Minibinder mutations against a bacterial polymerase nucleotidyl transferase domain-containing protein

The surface covered by the binder combined helices, strands and loops, with exposed tyrosines, a hydrophobic patch and both acidic and basic side chains. It belonged to a bacterial polymerase nucleotidyl transferase domain-containing protein, and the binder was a 94-residue miniprotein. All structures and outcomes here are computational predictions, and none has been measured in an experiment.

Target sequence: MLRQNDIIEFLQNNRHDIALKFNLSKIGLFGSFARNEQNEESDIDILVEFKPETNDIYNKKSNLKALLTKEFHREVALCREKYIKSYAMGVIQNEVIYV

Starting binder: SIADDFRRDFPSPDPGLEGWAQFFDYLVQEYGGPFPAQRRDARRFKREFERAVRRGASEEELIDIVRRFLASRLSPEEIEALIQAFLAKRAALQ

Backbone model:
Amino acid sequence: MLRQNDIIEFLQNNRHDIALKFNLSKIGLFGSFARNEQNEESDIDILVEFKPETNDIYNKKSNLKALLTKEFHREVALCREKYIKSYAMGVIQNEVIYV
Amino acid sequence: SIADDFRRDFPSPDPGLEGWAQFFDYLVQEYGGPFPAQRRDARRFKREFERAVRRGASEEELIDIVRRFLASRLSPEEIEALIQAFLAKRAALQ
């Protein structure tokens, strides 16, 4: 059974490599896994942001999503902080675990 | 603007229907929303779009699906700006 710590430990252990490869300024876990409310149907919700002037963000997001989905064998919802509406960001900020 | 962000963030599309599929995938990634109900809604639209692509739907029909997906997510001005930015990238492939 996939647990919060399995995800956080992987992201922490690989933080620098992932951030360098995908040019990230932030990566964090939110959603049911961050609240320890996940079930076997739950997606892994990952919040990211890119360093200023990052190119090719569409492909970077696609590739990072694929990498994490392969690692955890679970659907990953990769959300970019920039496009999250204020009300939604308020909810997420109360639970997000940045690594 | 979101159209300027799109021009920077989205690559030149593959030609033909694959480029349309890439565009819709981008829209789902960026505007589908962070919550499960929003993602379920986005997946329904993505399936509709993929079916339309497979049956060779007209560009007008594909654009209609884009407009309907984004109607609850972006303003009409933002939606049209995105569509025009994508169409411009396609025209540049000629």
């Amino acid at each position: 059974m996939l647990r919060q710590n399995d995800i956080i430990e992987f992201l922490q252990n690989n933080r620098h490599d992932i951030a360098l490869k995908f040019n990230l300024s932030k990566i964090g876990l939110f959603g049911s896994f961050a609240r320890n409310e996940q079930n076997e149907e739950s997606d892994i919700d990952i919040l990211v942001e890119f360093k200023p002037e990052t190119n090719d963000i569409y492909n970077k997001k696609s590739n990072l999503k694929a990498l994490l989905t392969k690692e955890f064998h679970r659907e990953v919802a990769l959300c970019r902080e920039k496009y999250i509406k204020s009300y939604a960001m308020g909810v997420i900020q109360n639970e997000v675990i940045y690594v | 603007s979101i159209a300027d962000d799109f021009r920077r963030d989205f690559p030149s599309p593959d030609p033909g229907l694959e480029g349309w599929a890439q565009f819709f995938d981008y829209l789902v990634q960026e505007y589908g929303g962070p919550f499960p109900a929003q993602r379920r809604d986005a997946r329904r639209f993505k399936r509709e779009f993929e079916r339309a692509v497979r049956r060779g739907a007209s560009e007008e029909e594909l654009i209609d699906i884009v407009r309907r997906f984004l109607a609850s997510r972006l303003s009409p001005e933002e939606i049209e700006a995105l569509i025009q930015a994508f169409l411009a990238k396609r025209a540049a492939l000629q």

In the starting model, the binder's first helix lay against target I57, R80, K82 and Y83, and its second against target Y58, K61, S62 and Y83. The following loop covered the hydrophobic patch, and the third helix reached target D43 and D45. Each trial mutated the binder and was compared with the baseline, the best design up to that point.

Trial 1. D5->E, in the binder's first helix, ranked lower than the starting design. Glutamate kept aspartate's salt bridge to target K82 and hydrogen bond to target Y83, but no longer packed against that tyrosine. The shorter side chain probably fitted the ring better.

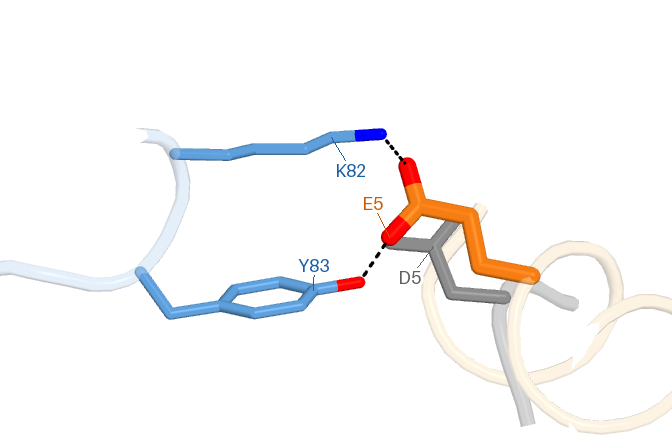
D5->E beside target K82 and Y83, with the old side chain in gray, the new one in orange and target residues in blue. Throughout, dashed lines are the polar contacts of just the one model drawn; only those that persist from model to model count as bonds in the text.

Trial 2. With R39->E, in the third helix, predicted affinity decreased sharply. Arginine had formed salt bridges with target D43 and D45 and rested on target A77. Glutamate lost these contacts and put a negative charge beside the aspartates, presumably turning attraction into repulsion. A new salt bridge from binder R43 to target D43 did not compensate.

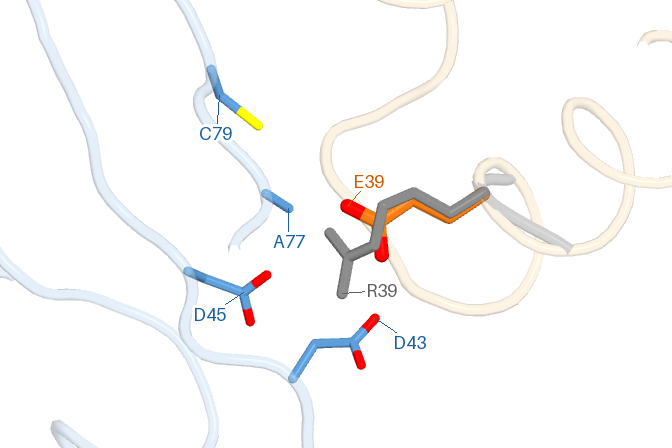
R39->E with target D43, D45, A77 and C79.

Trial 3. Y31->F, in the second helix, made the design more likely to bind, by the model. Either ring packed against target Y83, so the hydroxyl appeared dispensable, and removing it may have eased burial. Nearby, binder F35 gained contact with target I92. This design became the baseline.

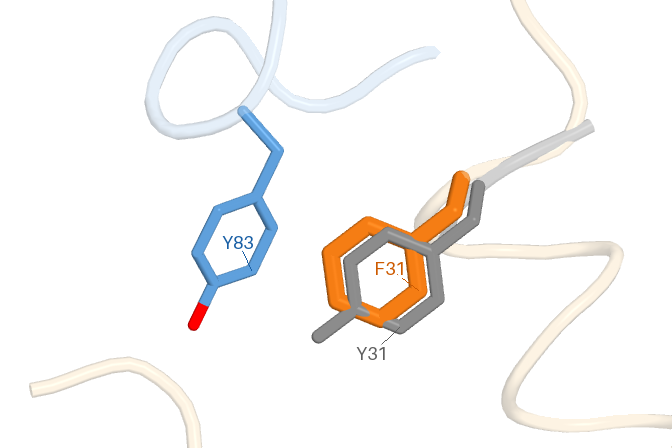
Y31->F next to target Y83.

Trial 4. Predicted affinity decreased with Y26->A, also in the second helix. Alanine still touched target Y58, as tyrosine had, while binder F35 lost contact with target I92. The large ring may have covered Y58 better or supported the binder's own fold. The baseline kept Y26.

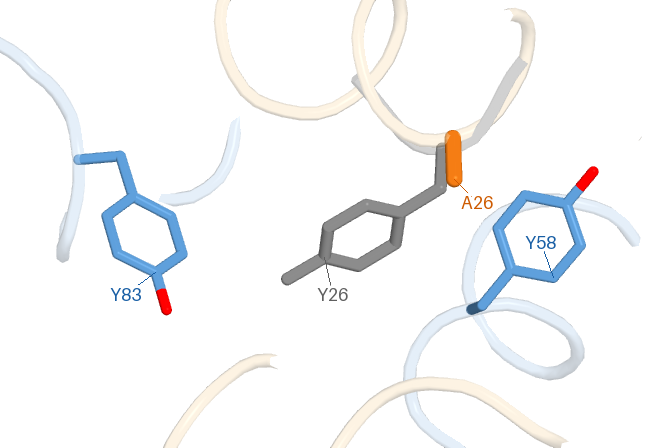
Y26->A with target Y58 and Y83.

Trial 5. F35->L, in the loop after the second helix, ranked lower. Phenylalanine had lain across target A88, V91 and I92, whereas leucine met target Y87, A88 and V91 and missed I92. Binder P34 picked up packing, but binder R39 lost its salt bridge to target D43. The broad ring seemed better suited to this patch.

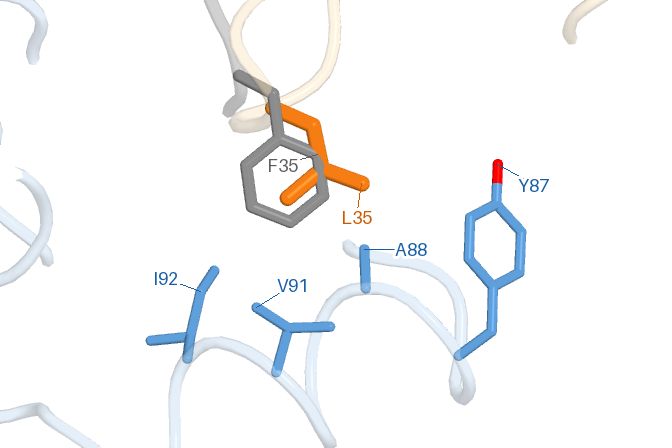
F35->L among target Y87, A88, V91 and I92.

Trial 6. The model judged E30->L, in the second helix, less likely to bind. Leucine preserved the packing on target Y83 but could not replace glutamate's salt bridge to target K61. Binder D9 and F10 also lost their contacts with target Y58. An acid appeared to suit this basic neighborhood.

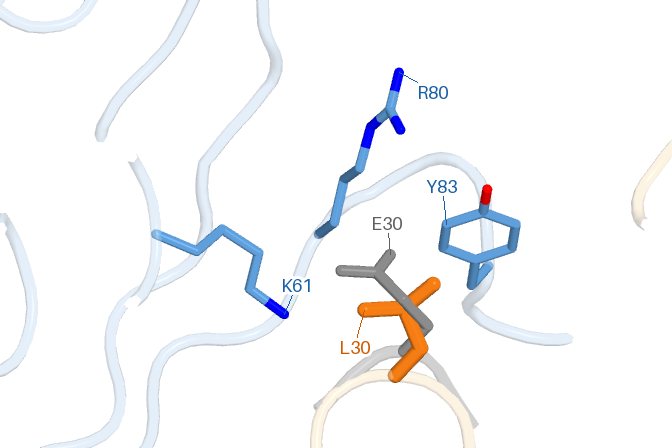
E30->L with target K61, R80 and Y83.

Trial 7. R39->Y lowered predicted affinity. Tyrosine packed against target A77 and C79, but arginine's salt bridges to target D43 and D45 were gone. So were the contact of binder F35 with target I92 and the baseline's hydrogen bond from binder Q38 to target Y87. The new packing seemed a poor trade for charge pairing.

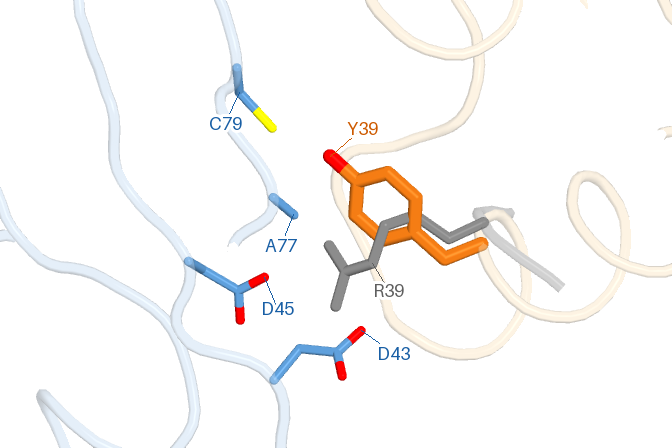
R39->Y with target D43, D45, A77 and C79.

Trial 8. F31->V ranked far below the baseline. Phenylalanine had rested on target Y83, while valine made no lasting contact with the target, and binder Q38 lost its hydrogen bond to target Y87. Valine is hydrophobic too, but was probably too short to reach the ring.

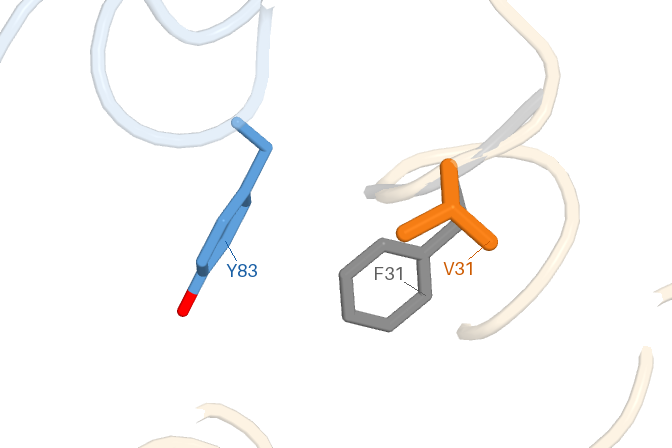
F31->V next to target Y83.

Trial 9. F31->D left the design much less likely to bind, by the model. Aspartate failed to keep the contact with target Y83, and binder D9 and F10 came away from target Y58. Since neutral valine had also fared badly, the missing aromatic ring was a likelier common cause than charge.

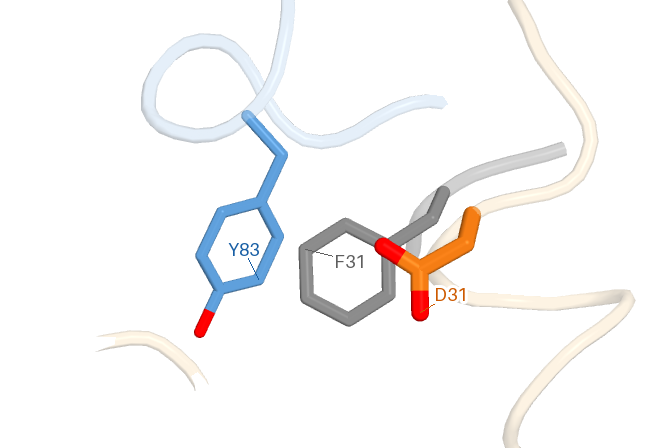
F31->D next to target Y83.

Trial 10. Predicted affinity fell with R39->L. Leucine only grazed target D45 and A77 and could not form arginine's salt bridges. As with tyrosine, binder F35 lost target I92 and binder Q38 lost target Y87. Added packing by binder Q29 and P34 did not offset these losses.

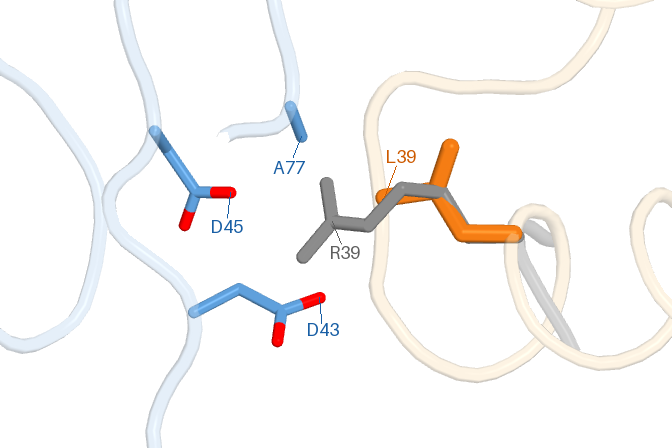
R39->L with target D43, D45 and A77.

Trial 11. R73->I, in a later loop, ranked lower. The hydrogen bond to target K85 came from the binder's backbone and survived the mutation. Binder Q38 lost its hydrogen bond to target Y87, but the contacts at position 73 did not explain the result. R73 was retained.

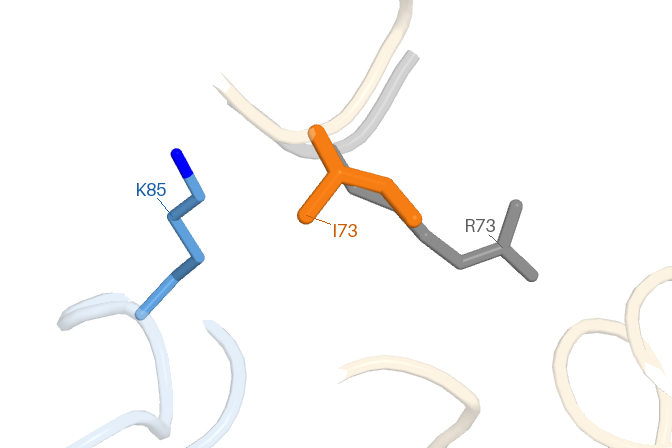
R73->I beside target K85.

Trial 12. A large decrease in predicted affinity followed F35->V. Valine held none of phenylalanine's contacts with target A88, V91 and I92, and binder Q38 lost its bond to target Y87. Together with the milder drop for leucine, this suggested that smaller side chains progressively lost their reach into the patch.

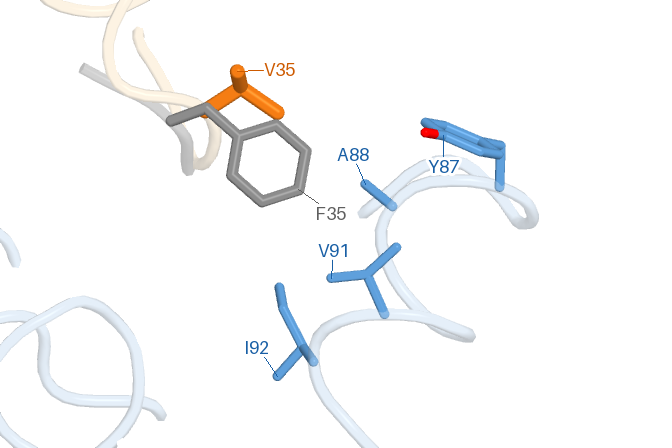
F35->V with target Y87, A88, V91 and I92.

Trial 13. R39->N was less likely to bind, according to the model. Asparagine merely brushed target A77 and did not engage target D43 or D45, and the contacts of binder F35 with target I92 and binder Q38 with target Y87 disappeared again. Polarity alone apparently could not replace arginine's length and positive charge.

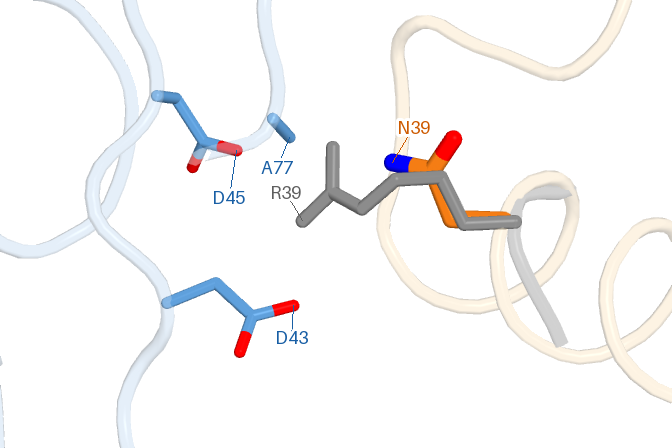
R39->N with target D43, D45 and A77.

Trial 14. With D9->N, in the first helix, predicted affinity increased. Aspartate's salt bridge to target R80 was lost, but binder D5 took up that partner. Asparagine kept the packing on target I57 and the backbone hydrogen bond with target Y58, added packing on target N55, and hydrogen-bonded to the backbone of target D56 and I57. Binder I2 gained contact with target Y83, although binder E30 lost it and binder F10 left target Y58. A neutral residue may have sat more comfortably against this stretch of backbone. N9 joined F31 in the baseline.

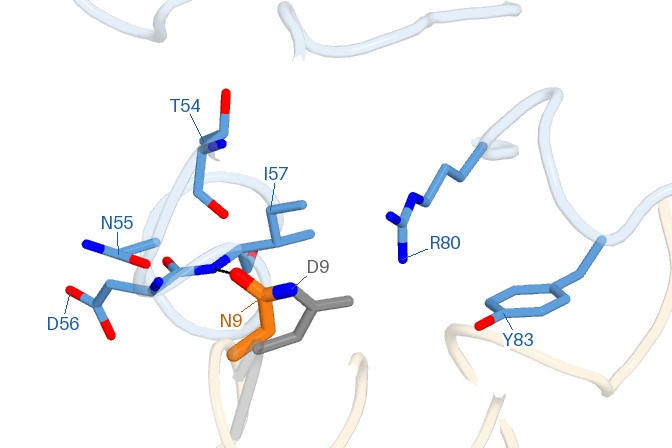
D9->N with target T54, N55, D56, I57, R80 and Y83.

Trial 15. Q38->F, in the third helix, ranked below the new baseline. Glutamine had hydrogen-bonded to target Y87, whereas phenylalanine made only glancing contact with it. The mutation seemed to give up a polar interaction without gaining useful ring packing.

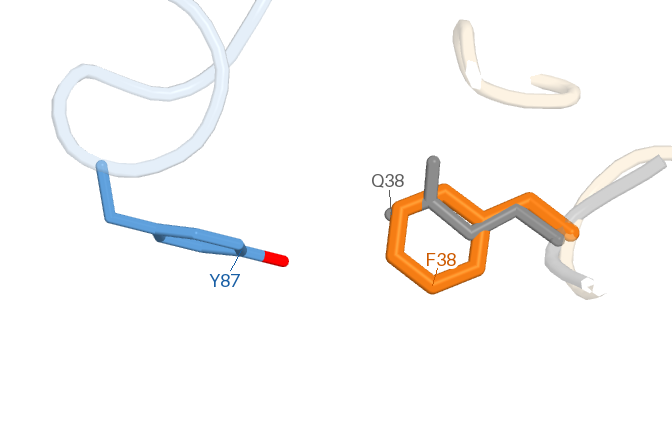
Q38->F beside target Y87.

Trial 16. N9->S ranked higher and was carried forward. Serine gave up asparagine's contacts with target N55 and D56 but still packed on target I57, and its backbone hydrogen-bonded to the backbone of both target I57 and Y58. Binder F10 returned to target Y58, and binder D5 packed against target K82. The smaller neutral side chain may have let the backbones pair more closely.

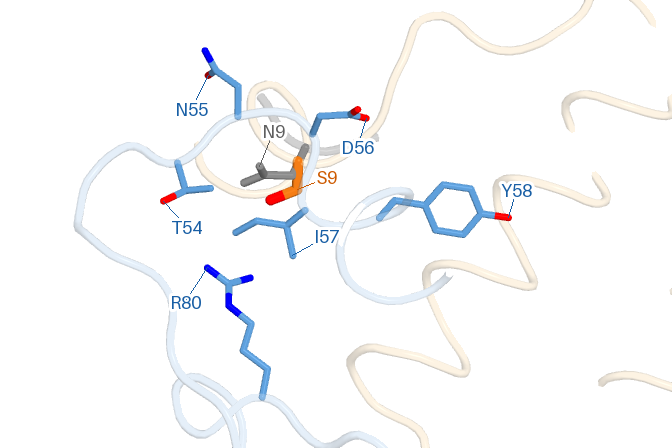
N9->S with target T54, N55, D56, I57, Y58 and R80.

The best design overall carried D9->S/Y31->F. It ranked far higher than the starting binder, and its interface was predicted with confidence.

Final binder: SIADDFRRSFPSPDPGLEGWAQFFDYLVQEFGGPFPAQRRDARRFKREFERAVRRGASEEELIDIVRRFLASRLSPEEIEALIQAFLAKRAALQ

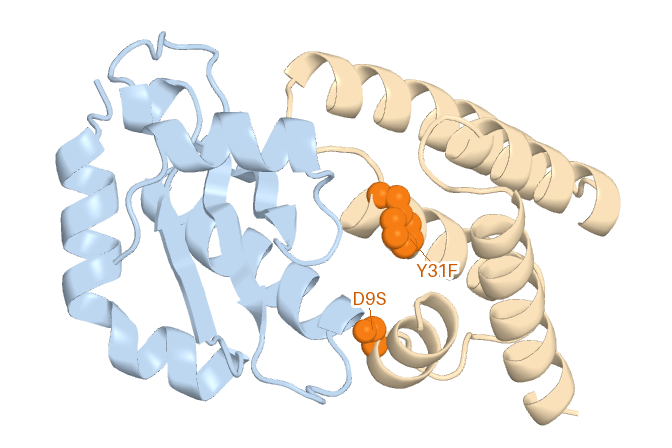
The final complex, with the target in pale blue, the binder in pale orange and the side chains that differ from the start as orange spheres.

For this target, the predictions favored large aromatic side chains on the nonpolar surfaces: binder F31 against target Y83, binder F35 across target A88, V91 and I92, and binder Y26 beside target Y58. Binder F10, P11, D25 and Q29 also surrounded Y58, though they were never varied. Position 9 did best with small, neutral serine, its backbone paired with target I57 and Y58, even at the cost of the original salt bridge.

Elsewhere the predictions favored complementary polar groups: binder R39 facing target D43 and D45, binder E30 facing target K61 and R80, a short acid at binder position 5 beside target R80, K82 and Y83, and binder Q38 hydrogen-bonding to target Y87. Arginine was preferred to isoleucine at binder position 73, for unclear reasons. The changes most to be avoided, by the model, were an acid at binder position 39 and short side chains in place of the rings at 31 and 35.